User: A histidine on one strand of this target sits within the nanobody's modelled binding site. What are the two proteins?

Advisor: The target is a DUF255 domain-containing protein from Sulfurimonas, possibly just one domain of it.

Target sequence: MKNIILILLFSVFVFADGYRDFAESMSYETSYEVALKRAKEQKKNLMVLMVTNYCPWCSKFEKKTLMDADIDRAIKAKYIPLIINKEEKEFPSFLNVPVVPTTFFIEASTEKPFHQSVGFSNKIDFKNLLDALK

Starting nanobody sequence: QVQLQESGGGLVQAGGSLRLSCAASGSLAGFGQVGWYRQAPGKQRELVAHSTLGFSSLYADSVKGRFTISRDNAKNTVYLQMNSLKPEDTAVYYCNAVTPLGADGAGKYWGQGTQVTVSS

In silico complex, binder last:
């Protein structure tokens, strides 16, 4: 029975790089310029999630809230979702925040943020926020 | 560590007004985000008002034009002015604040809640 080693390797990998795995599995953009272009083409705004390399609250927000199918559908109905790791990507300076996770809602035509949500939000609170946004 | 304490709830007739207060034990100048939420018996908590520094406040559709969130950083207090109250506004109201000083996003603070009851 050789399954113990595989289980341990799988567990370690989950902690190392949730940001990229999340972006791939949820089809989030990772480049501001690409996301902005797509938002303009689709006549949608941007939702930008700011994260860092090690951020347990970012991972919790991703897994407990943003991966929910109803939440994801509500986001993508209005926005092109974009995730930016502050430590690994260049980004416009107005997105530089001291607290992560932080979510910006940006009007694509003007590149002006019209709202910001700071910190982790559970599914209920985040859905309420999305419903209150334009 | 910050504590939030709501006050100003009570019983009011439909069409009346109340002002809720949320006093913070620390400086609100360090809080980039404040909000009001409510929960009626048997229902999920819902957003009432959401305010992030530098942005226009957001309101639930059910309260737009009737409720106003504001803050007074000198008094470390968040307010919710509630006008034209309806029986469906009956709920426990909670304030919430988030500090921009925490790097890990764990700094959300909630009050204990204040009851608002609107009689028909």
């Amino acid at each position: 029975m050789k399954n113990i080693i595989l289980i341990l390797l799988f567990s370690v990998f989950v902690f190392a790089d949730g940001y990229r795995d999340f972006a791939e599995s949820m089809s989030y953009e990772t480049s501001y310029e690409v996301a902005l272009k797509r938002a303009k083409e689709q006549k949608k705004n941007l939702m930008v999630l700011m994260v860092t390399n090690y951020c347990p609250w970012c991972s919790k927000f991703e897994k407990k809230t943003l991966m929910d199918a109803d939440i994801d559908r509500a986001i993508k109905a209005k926005y092109i979702p974009l995730i930016i790791n502050k430590e690994e990507k260049e980004f416009p300076s107005f997105l530089n925040v001291p607290v992560v996770p932080t979510t910006f809602f940006i009007e694509a035509s003007t590149e002006k943020p019209f709202h910001q949500s700071v910190g982790f939000s559970n599914k209920i609170d985040f859905k309420n926020l999305l419903d209150a946004l334009k | 560590q910050v504590q939030l304490q709501e006050s100003g709830g009570g019983l009011v007739q439909a069409g009346g007004s109340l002002r809720l207060s949320c006093a913070a034990s620390g400086s609100l100048a360090g809080f980039g985000q404040v909000g009001w939420y409510r929960q009626a018996p048997g229902k999920q908590r819902e957003l009432v008002a959401h305010s992030t520094l530098g942005f226009s406040s957001l309101y639930a559709d059910s309260v737009k034009g009737r409720f106003t969130i504001s803050r007074d950083n000198a008094k470390n207090t968040v307010y919710l002015q509630m006008n034209s109250l309806k029986p469906e506004d009956t709920a426990v109201y909670y304030c919430n604040a988030v500090t921009p000083l925490g790097a890990d996003g764990a700094g959300k603070y909630w009050g204990q809640g204040t009851q608002v009851t609107v009689s028909s």

Numbering is sequential along each chain, without an antibody scheme. The histidine is target His115, in a strand running from Pro113 to Val118. The nanobody's CDR loops meet this strand and nearby loops, while its framework meets a target helix. All structures and binding effects here are computed, not measured. Each variant is compared with the working design, the best so far.

User: What happens with asparagine in place of Phe55 and phenylalanine in place of Ala106?

Advisor: The pair brings a large predicted loss. In CDR2, Phe55 lies along target Pro113 through Gln116, while Ala106 in CDR3 only grazes target Trp57. The variant has no reliable pose. Losing the broad aromatic surface may matter, but the two effects cannot be separated.

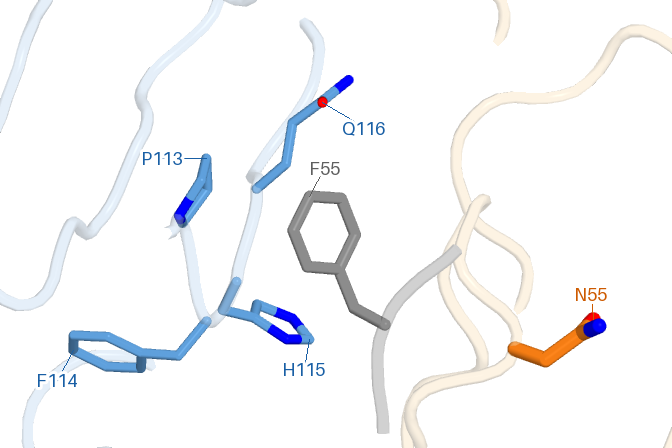
Asparagine in place of Phe55, overlaid on the earlier pose by target Pro113 to Gln116, with the old side chain gray, the new orange and target residues blue. Each close-up shows one of several predicted models, with close polar atoms joined by dashes; the discussion ignores those that don't recur across predictions.

User: And glycine in place of Gln33, with valine in place of Ala103?

Advisor: This ranks far worse, and its placement is uncertain. Gln33 in CDR1 touches target Ser117 and Val118 and hydrogen-bonds to the latter's backbone, which needs a side chain that glycine lacks. Ala103 in CDR3 makes a backbone hydrogen bond with target Val100. Either substitution could be responsible.

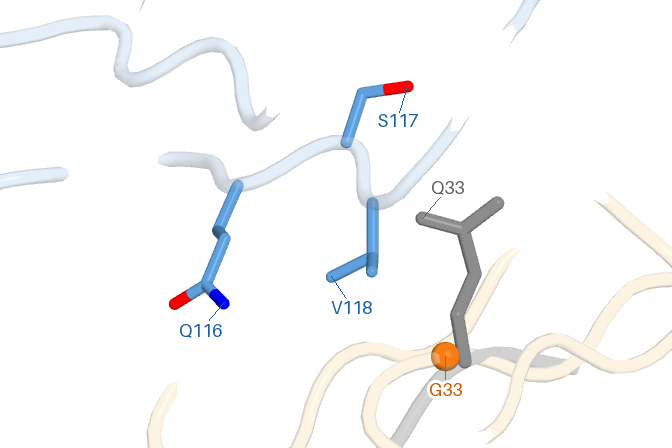
Glycine in place of Gln33, near target Gln116, Ser117 and Val118.

User: What about arginine in place of Gln33 and aspartate in place of Gly105?

Advisor: They are expected to reduce affinity sharply, and no dependable pose emerges. Arginine is longer than glutamine and charged, while aspartate adds charge where CDR3 skims target Trp57 and Val100. Either might disturb the fit.

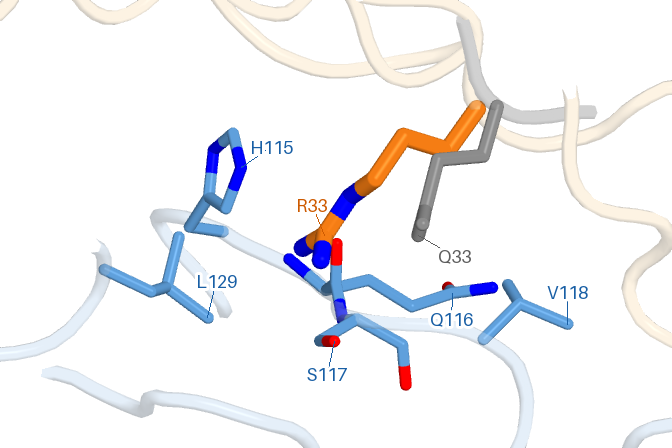
Arginine in place of Gln33, overlaid on the earlier pose by target His115 to Val118 and Leu129.

User: Leucine in place of Thr99?

Advisor: The ranking is essentially unchanged. This CDR3 threonine only brushes target Val99, and leucine finds no consistent contact. The starting sequence remains the working design.

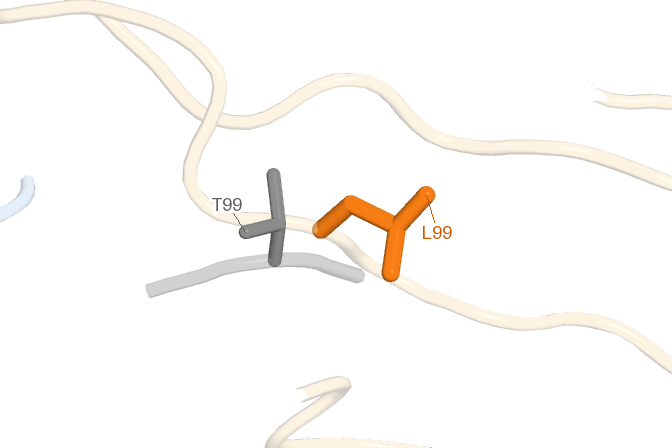
Leucine in place of Thr99, with no target residue close enough to show.

User: How does leucine in place of Thr52 fare?

Advisor: It is expected to hurt badly. Thr52 in CDR2 rests against target Gln116 and hydrogen-bonds to its backbone. Leucine has no hydroxyl and may be too bulky, though without a trustworthy pose the cause is uncertain.

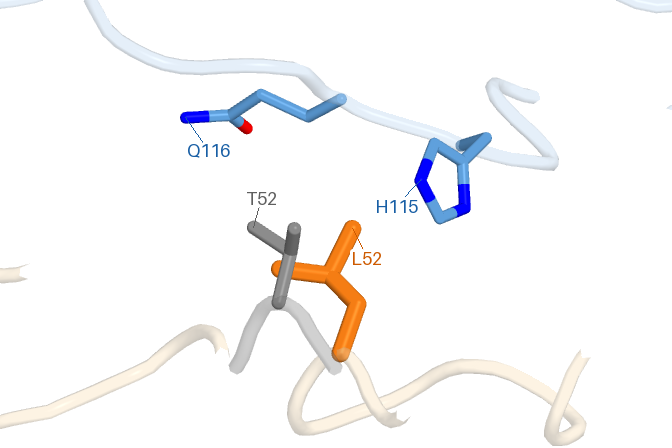
Leucine in place of Thr52, beside target His115 and Gln116.

User: And leucine in place of Gly32?

Advisor: That gives a predicted gain and joins the working design. Glycine makes no lasting contact from this CDR1 position, whereas leucine meets target Val99, a hydrophobic pairing that plausibly helps. Binder Thr52 also gains contact with target His115, and its hydrogen bond moves from the backbone of target Gln116 to the side chain.

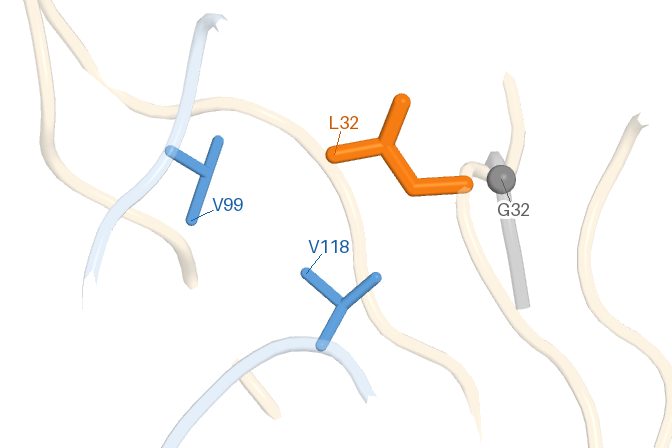
Leucine in place of Gly32, near target Val99 and Val118.

User: What of tyrosine in place of His50, with phenylalanine in place of Lys108?

Advisor: Together they rank far worse. Tyrosine in CDR2 still touches target His115 and Leu129 but loses the hydrogen bond to His115. Phenylalanine in CDR3 trades lysine's hydrogen bond to the target Phe120 backbone for contact with target Gly119. Both give up polar interactions, so this variant cannot single out either.

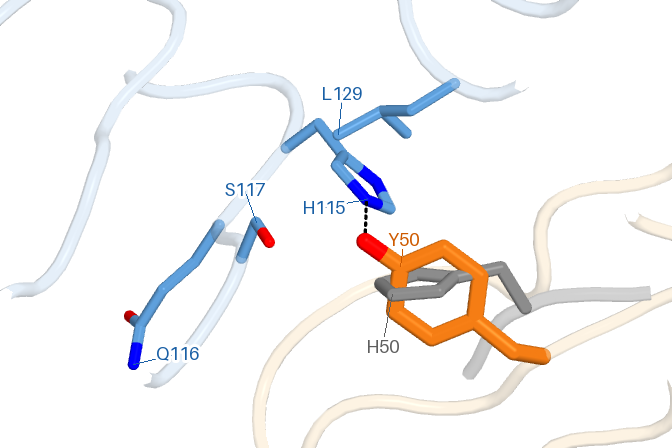
Tyrosine in place of His50, by target His115, Gln116, Ser117 and Leu129.

User: Aspartate in place of Thr52?

Advisor: The predicted loss is large. Aspartate still touches target Gln116, but loses threonine's hydrogen bond to it and the contact with target His115. A partly buried charge with no partner is probably costly.

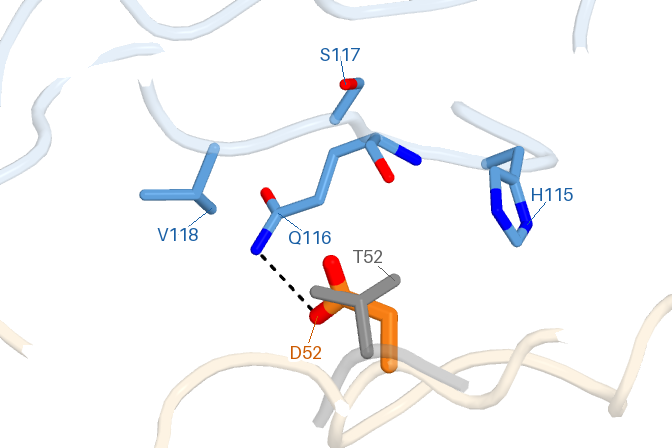
Aspartate in place of Thr52, beside target His115 to Val118.

User: What does tyrosine in place of His50 do alone?

Advisor: It is expected to reduce affinity greatly. The hydrogen bond to target His115 disappears, though contact with that residue and target Leu129 persists. Binder Gln33 also stops packing against target Val118, and binder Thr52 loses its His115 contact and Gln116 hydrogen bond. The larger ring seems to unsettle its neighbours.

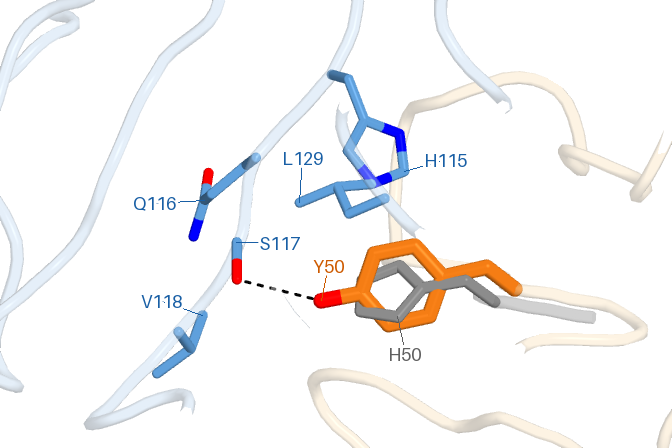
Tyrosine in place of His50, near target His115 to Val118 and Leu129.

User: Isoleucine in place of Leu32?

Advisor: It ranks about level. The hydrophobic contact moves from target Val99 to Val118, and binder Thr52 returns to its starting contacts. Either valine appears to be an adequate partner, and leucine stays.

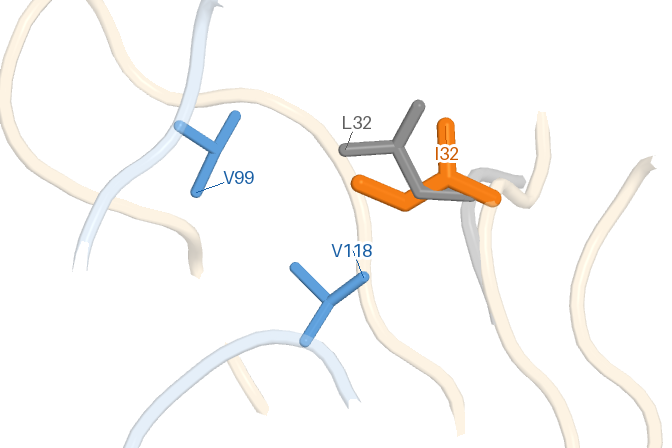
Isoleucine in place of Leu32, near target Val99 and Val118.

User: How about asparagine in place of Ser56 and arginine in place of Pro100?

Advisor: The pair is expected to enhance affinity, and both are carried forward. Position 56 in CDR2 only grazes target His115 before and after, and position 100 in CDR3 has no stable contact either way. Elsewhere, binder Gln33 gains contact with target Ser117, and binder Asp61 forms a salt bridge with target Lys134. The effect may be indirect, and neither substitution can be credited alone.

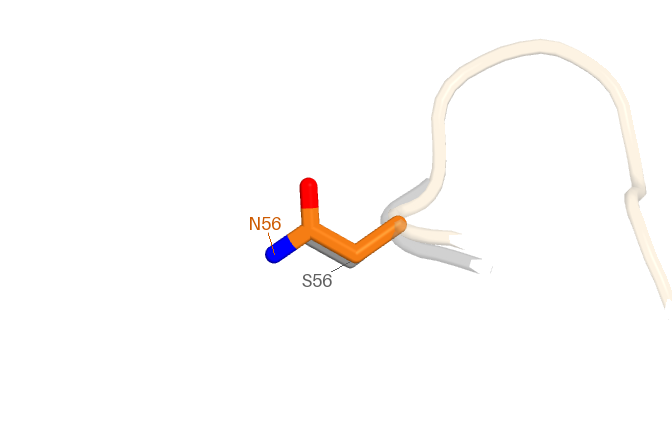
Asparagine in place of Ser56, with no target residue close enough to show.

User: Tryptophan in place of Phe55?

Advisor: It ranks worse. Tryptophan keeps the contacts with target Pro113 through Gln116, reaches target Phe104 and hydrogen-bonds to Gln116, while binder Asn56 gains a backbone hydrogen bond to target His115. However, binder Thr52 loses its His115 contact and Gln116 hydrogen bond, and binder Gln33 leaves target Ser117. The bigger ring may gain its contacts at its neighbours' expense.

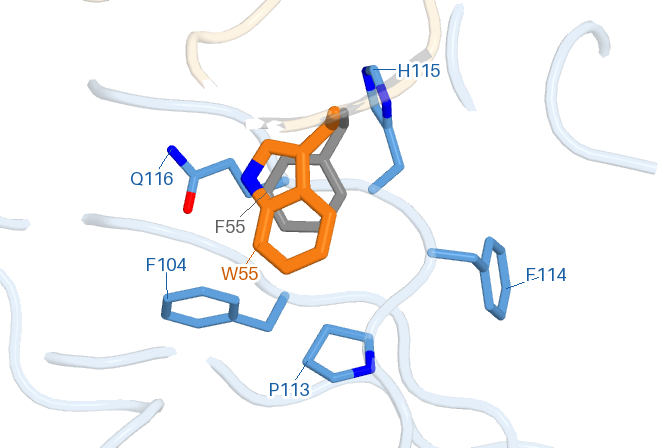
Tryptophan in place of Phe55, against target Phe104 and Pro113 to Gln116.

User: And proline in place of Thr52?

Advisor: Proline is expected to help, and it enters the working design. It keeps contact with target His115 and Gln116 while giving up threonine's hydrogen bond. Binder His50 shifts its packing from target His115 to Ser117, which binder Gln33 leaves. A compact, rigid ring may suit CDR2 here well enough to outweigh the lost bond.

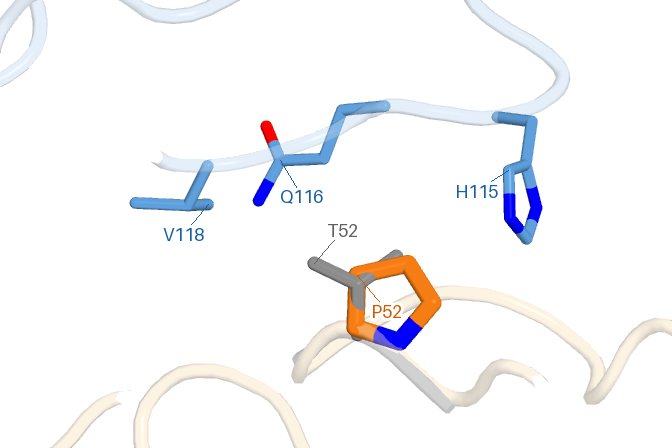
Proline in place of Thr52, beside target His115, Gln116 and Val118.

User: With that proline present, what about tyrosine in place of His50?

Advisor: Again there is a large predicted loss. Tyrosine hydrogen-bonds to the target Gln116 backbone instead of His115, and binder Asn56 and Lys108 gain hydrogen bonds too. But framework Tyr37 and Leu47 lose contact with target Asp125 and Leu129, respectively. The new bonds apparently cannot replace histidine's fit.

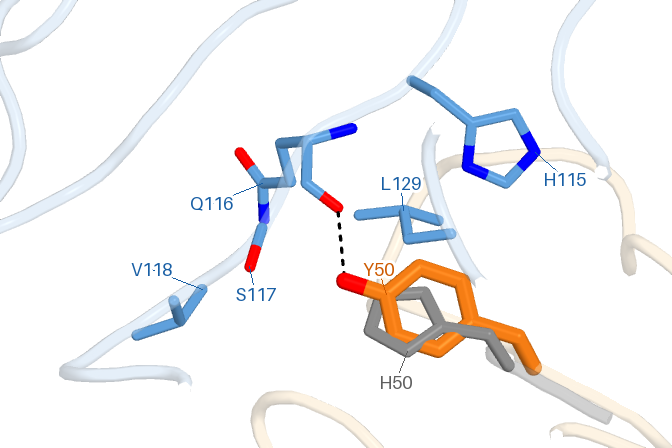
Tyrosine in place of His50, near target His115 to Val118 and Leu129.

User: Proline in place of Asn56?

Advisor: No real change is predicted. Both residues make only glancing contact with target His115, so the position seems tolerant. Asparagine stays.

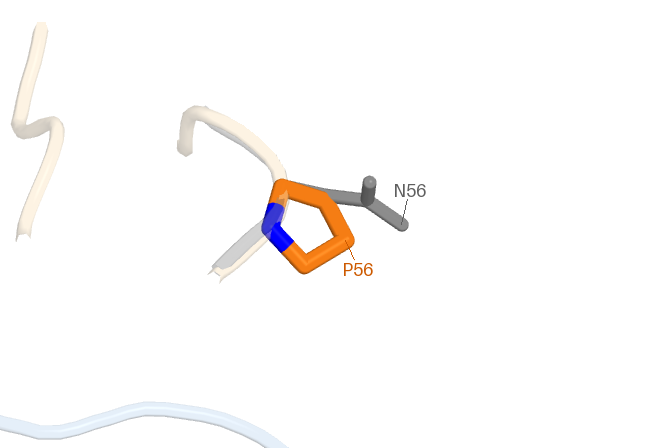
Proline in place of Asn56, with no target residue close enough to show.

User: Phenylalanine in place of Leu32?

Advisor: It ranks much the same, so leucine is kept. Leucine by now only brushes target Val99, whereas phenylalanine meets target Pro98, Val99 and Val118. Binder Arg100 also reaches target Pro98 and Val99, and binder Phe55 reaches target Phe104. The contacts do not explain why no gain follows.

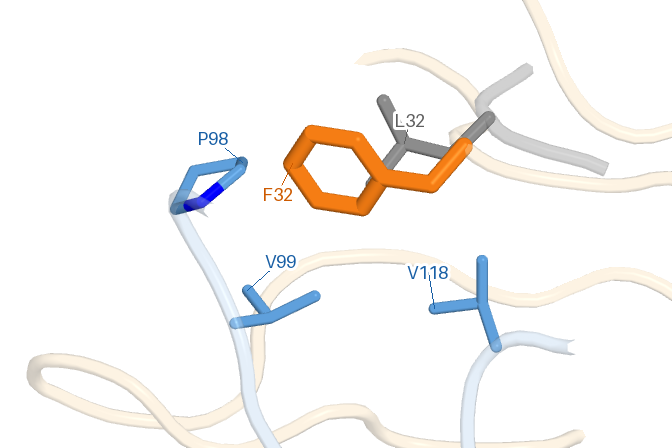
Phenylalanine in place of Leu32, against target Pro98, Val99 and Val118.

User: What does leucine in place of Pro52 do?

Advisor: It is expected to hurt. Leucine touches target His115 and Gln116 as proline does, but binder His50 loses contact with target Ser117. As with the earlier leucine here, bulk is a plausible cause.

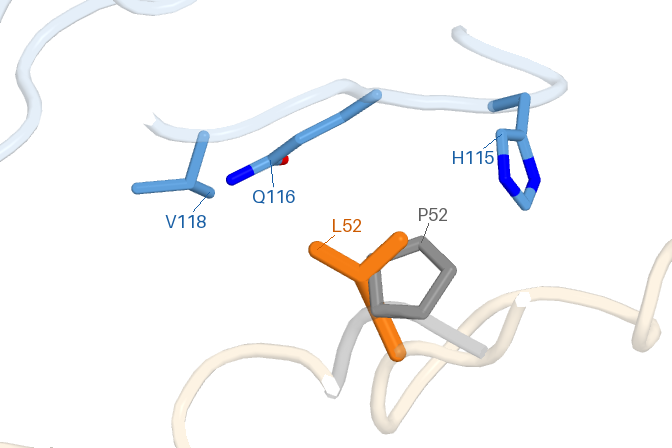
Leucine in place of Pro52, beside target His115, Gln116 and Val118.

User: And tyrosine in place of Leu58?

Advisor: That ranks far worse. Both residues reach from CDR2 to target His115, Ala132 and Leu133, and binder His50 even regains packing against His115. The contacts leave the loss unexplained, though a large ring with a hydroxyl may fit this mostly nonpolar spot poorly.

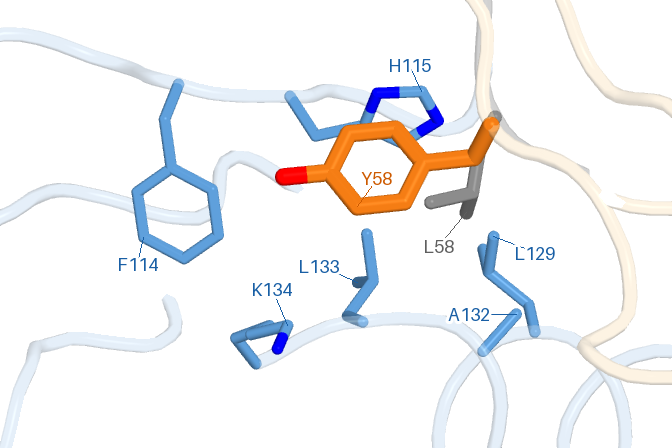
Tyrosine in place of Leu58, near target Phe114, His115, Leu129 and Ala132 to Lys134.

User: Which design comes out best overall?

Advisor: It has leucine in place of Gly32, proline in place of Thr52, asparagine in place of Ser56 and arginine in place of Pro100. It ranks far better than the start, and its interface is predicted with confidence.

Final sequence: QVQLQESGGGLVQAGGSLRLSCAASGSLAGFLQVGWYRQAPGKQRELVAHSPLGFNSLYADSVKGRFTISRDNAKNTVYLQMNSLKPEDTAVYYCNAVTRLGADGAGKYWGQGTQVTVSS

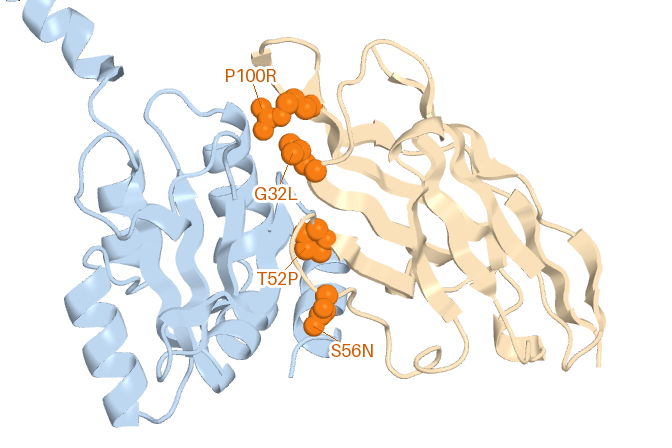
The final complex, with the target pale blue, the binder pale orange and side chains that differ from the start as orange spheres.

User: So what does this target want from a binder?

Advisor: The predictions favor a close fit around target His115. On the binder, that means histidine at 50 to hydrogen-bond with it, a compact uncharged residue at 52, preferably proline, phenylalanine at 55 along the strand, and leucine at 58. At 32, leucine, isoleucine and phenylalanine serve about equally near the target's valines.

Binder Gln33 and Lys108 hydrogen-bond to the backbones of target Val118 and Phe120, respectively, though neither is tested alone. Framework Tyr37, Gln44, Arg45 and Leu47, all left unchanged, hold the target helix, with Arg45 forming a salt bridge to target Asp125.

The predictions argue against tyrosine at 50 or 58, tryptophan at 55, and leucine or aspartate at 52. Against this site, extra bulk in CDR2 is expected to hurt even when it adds contacts.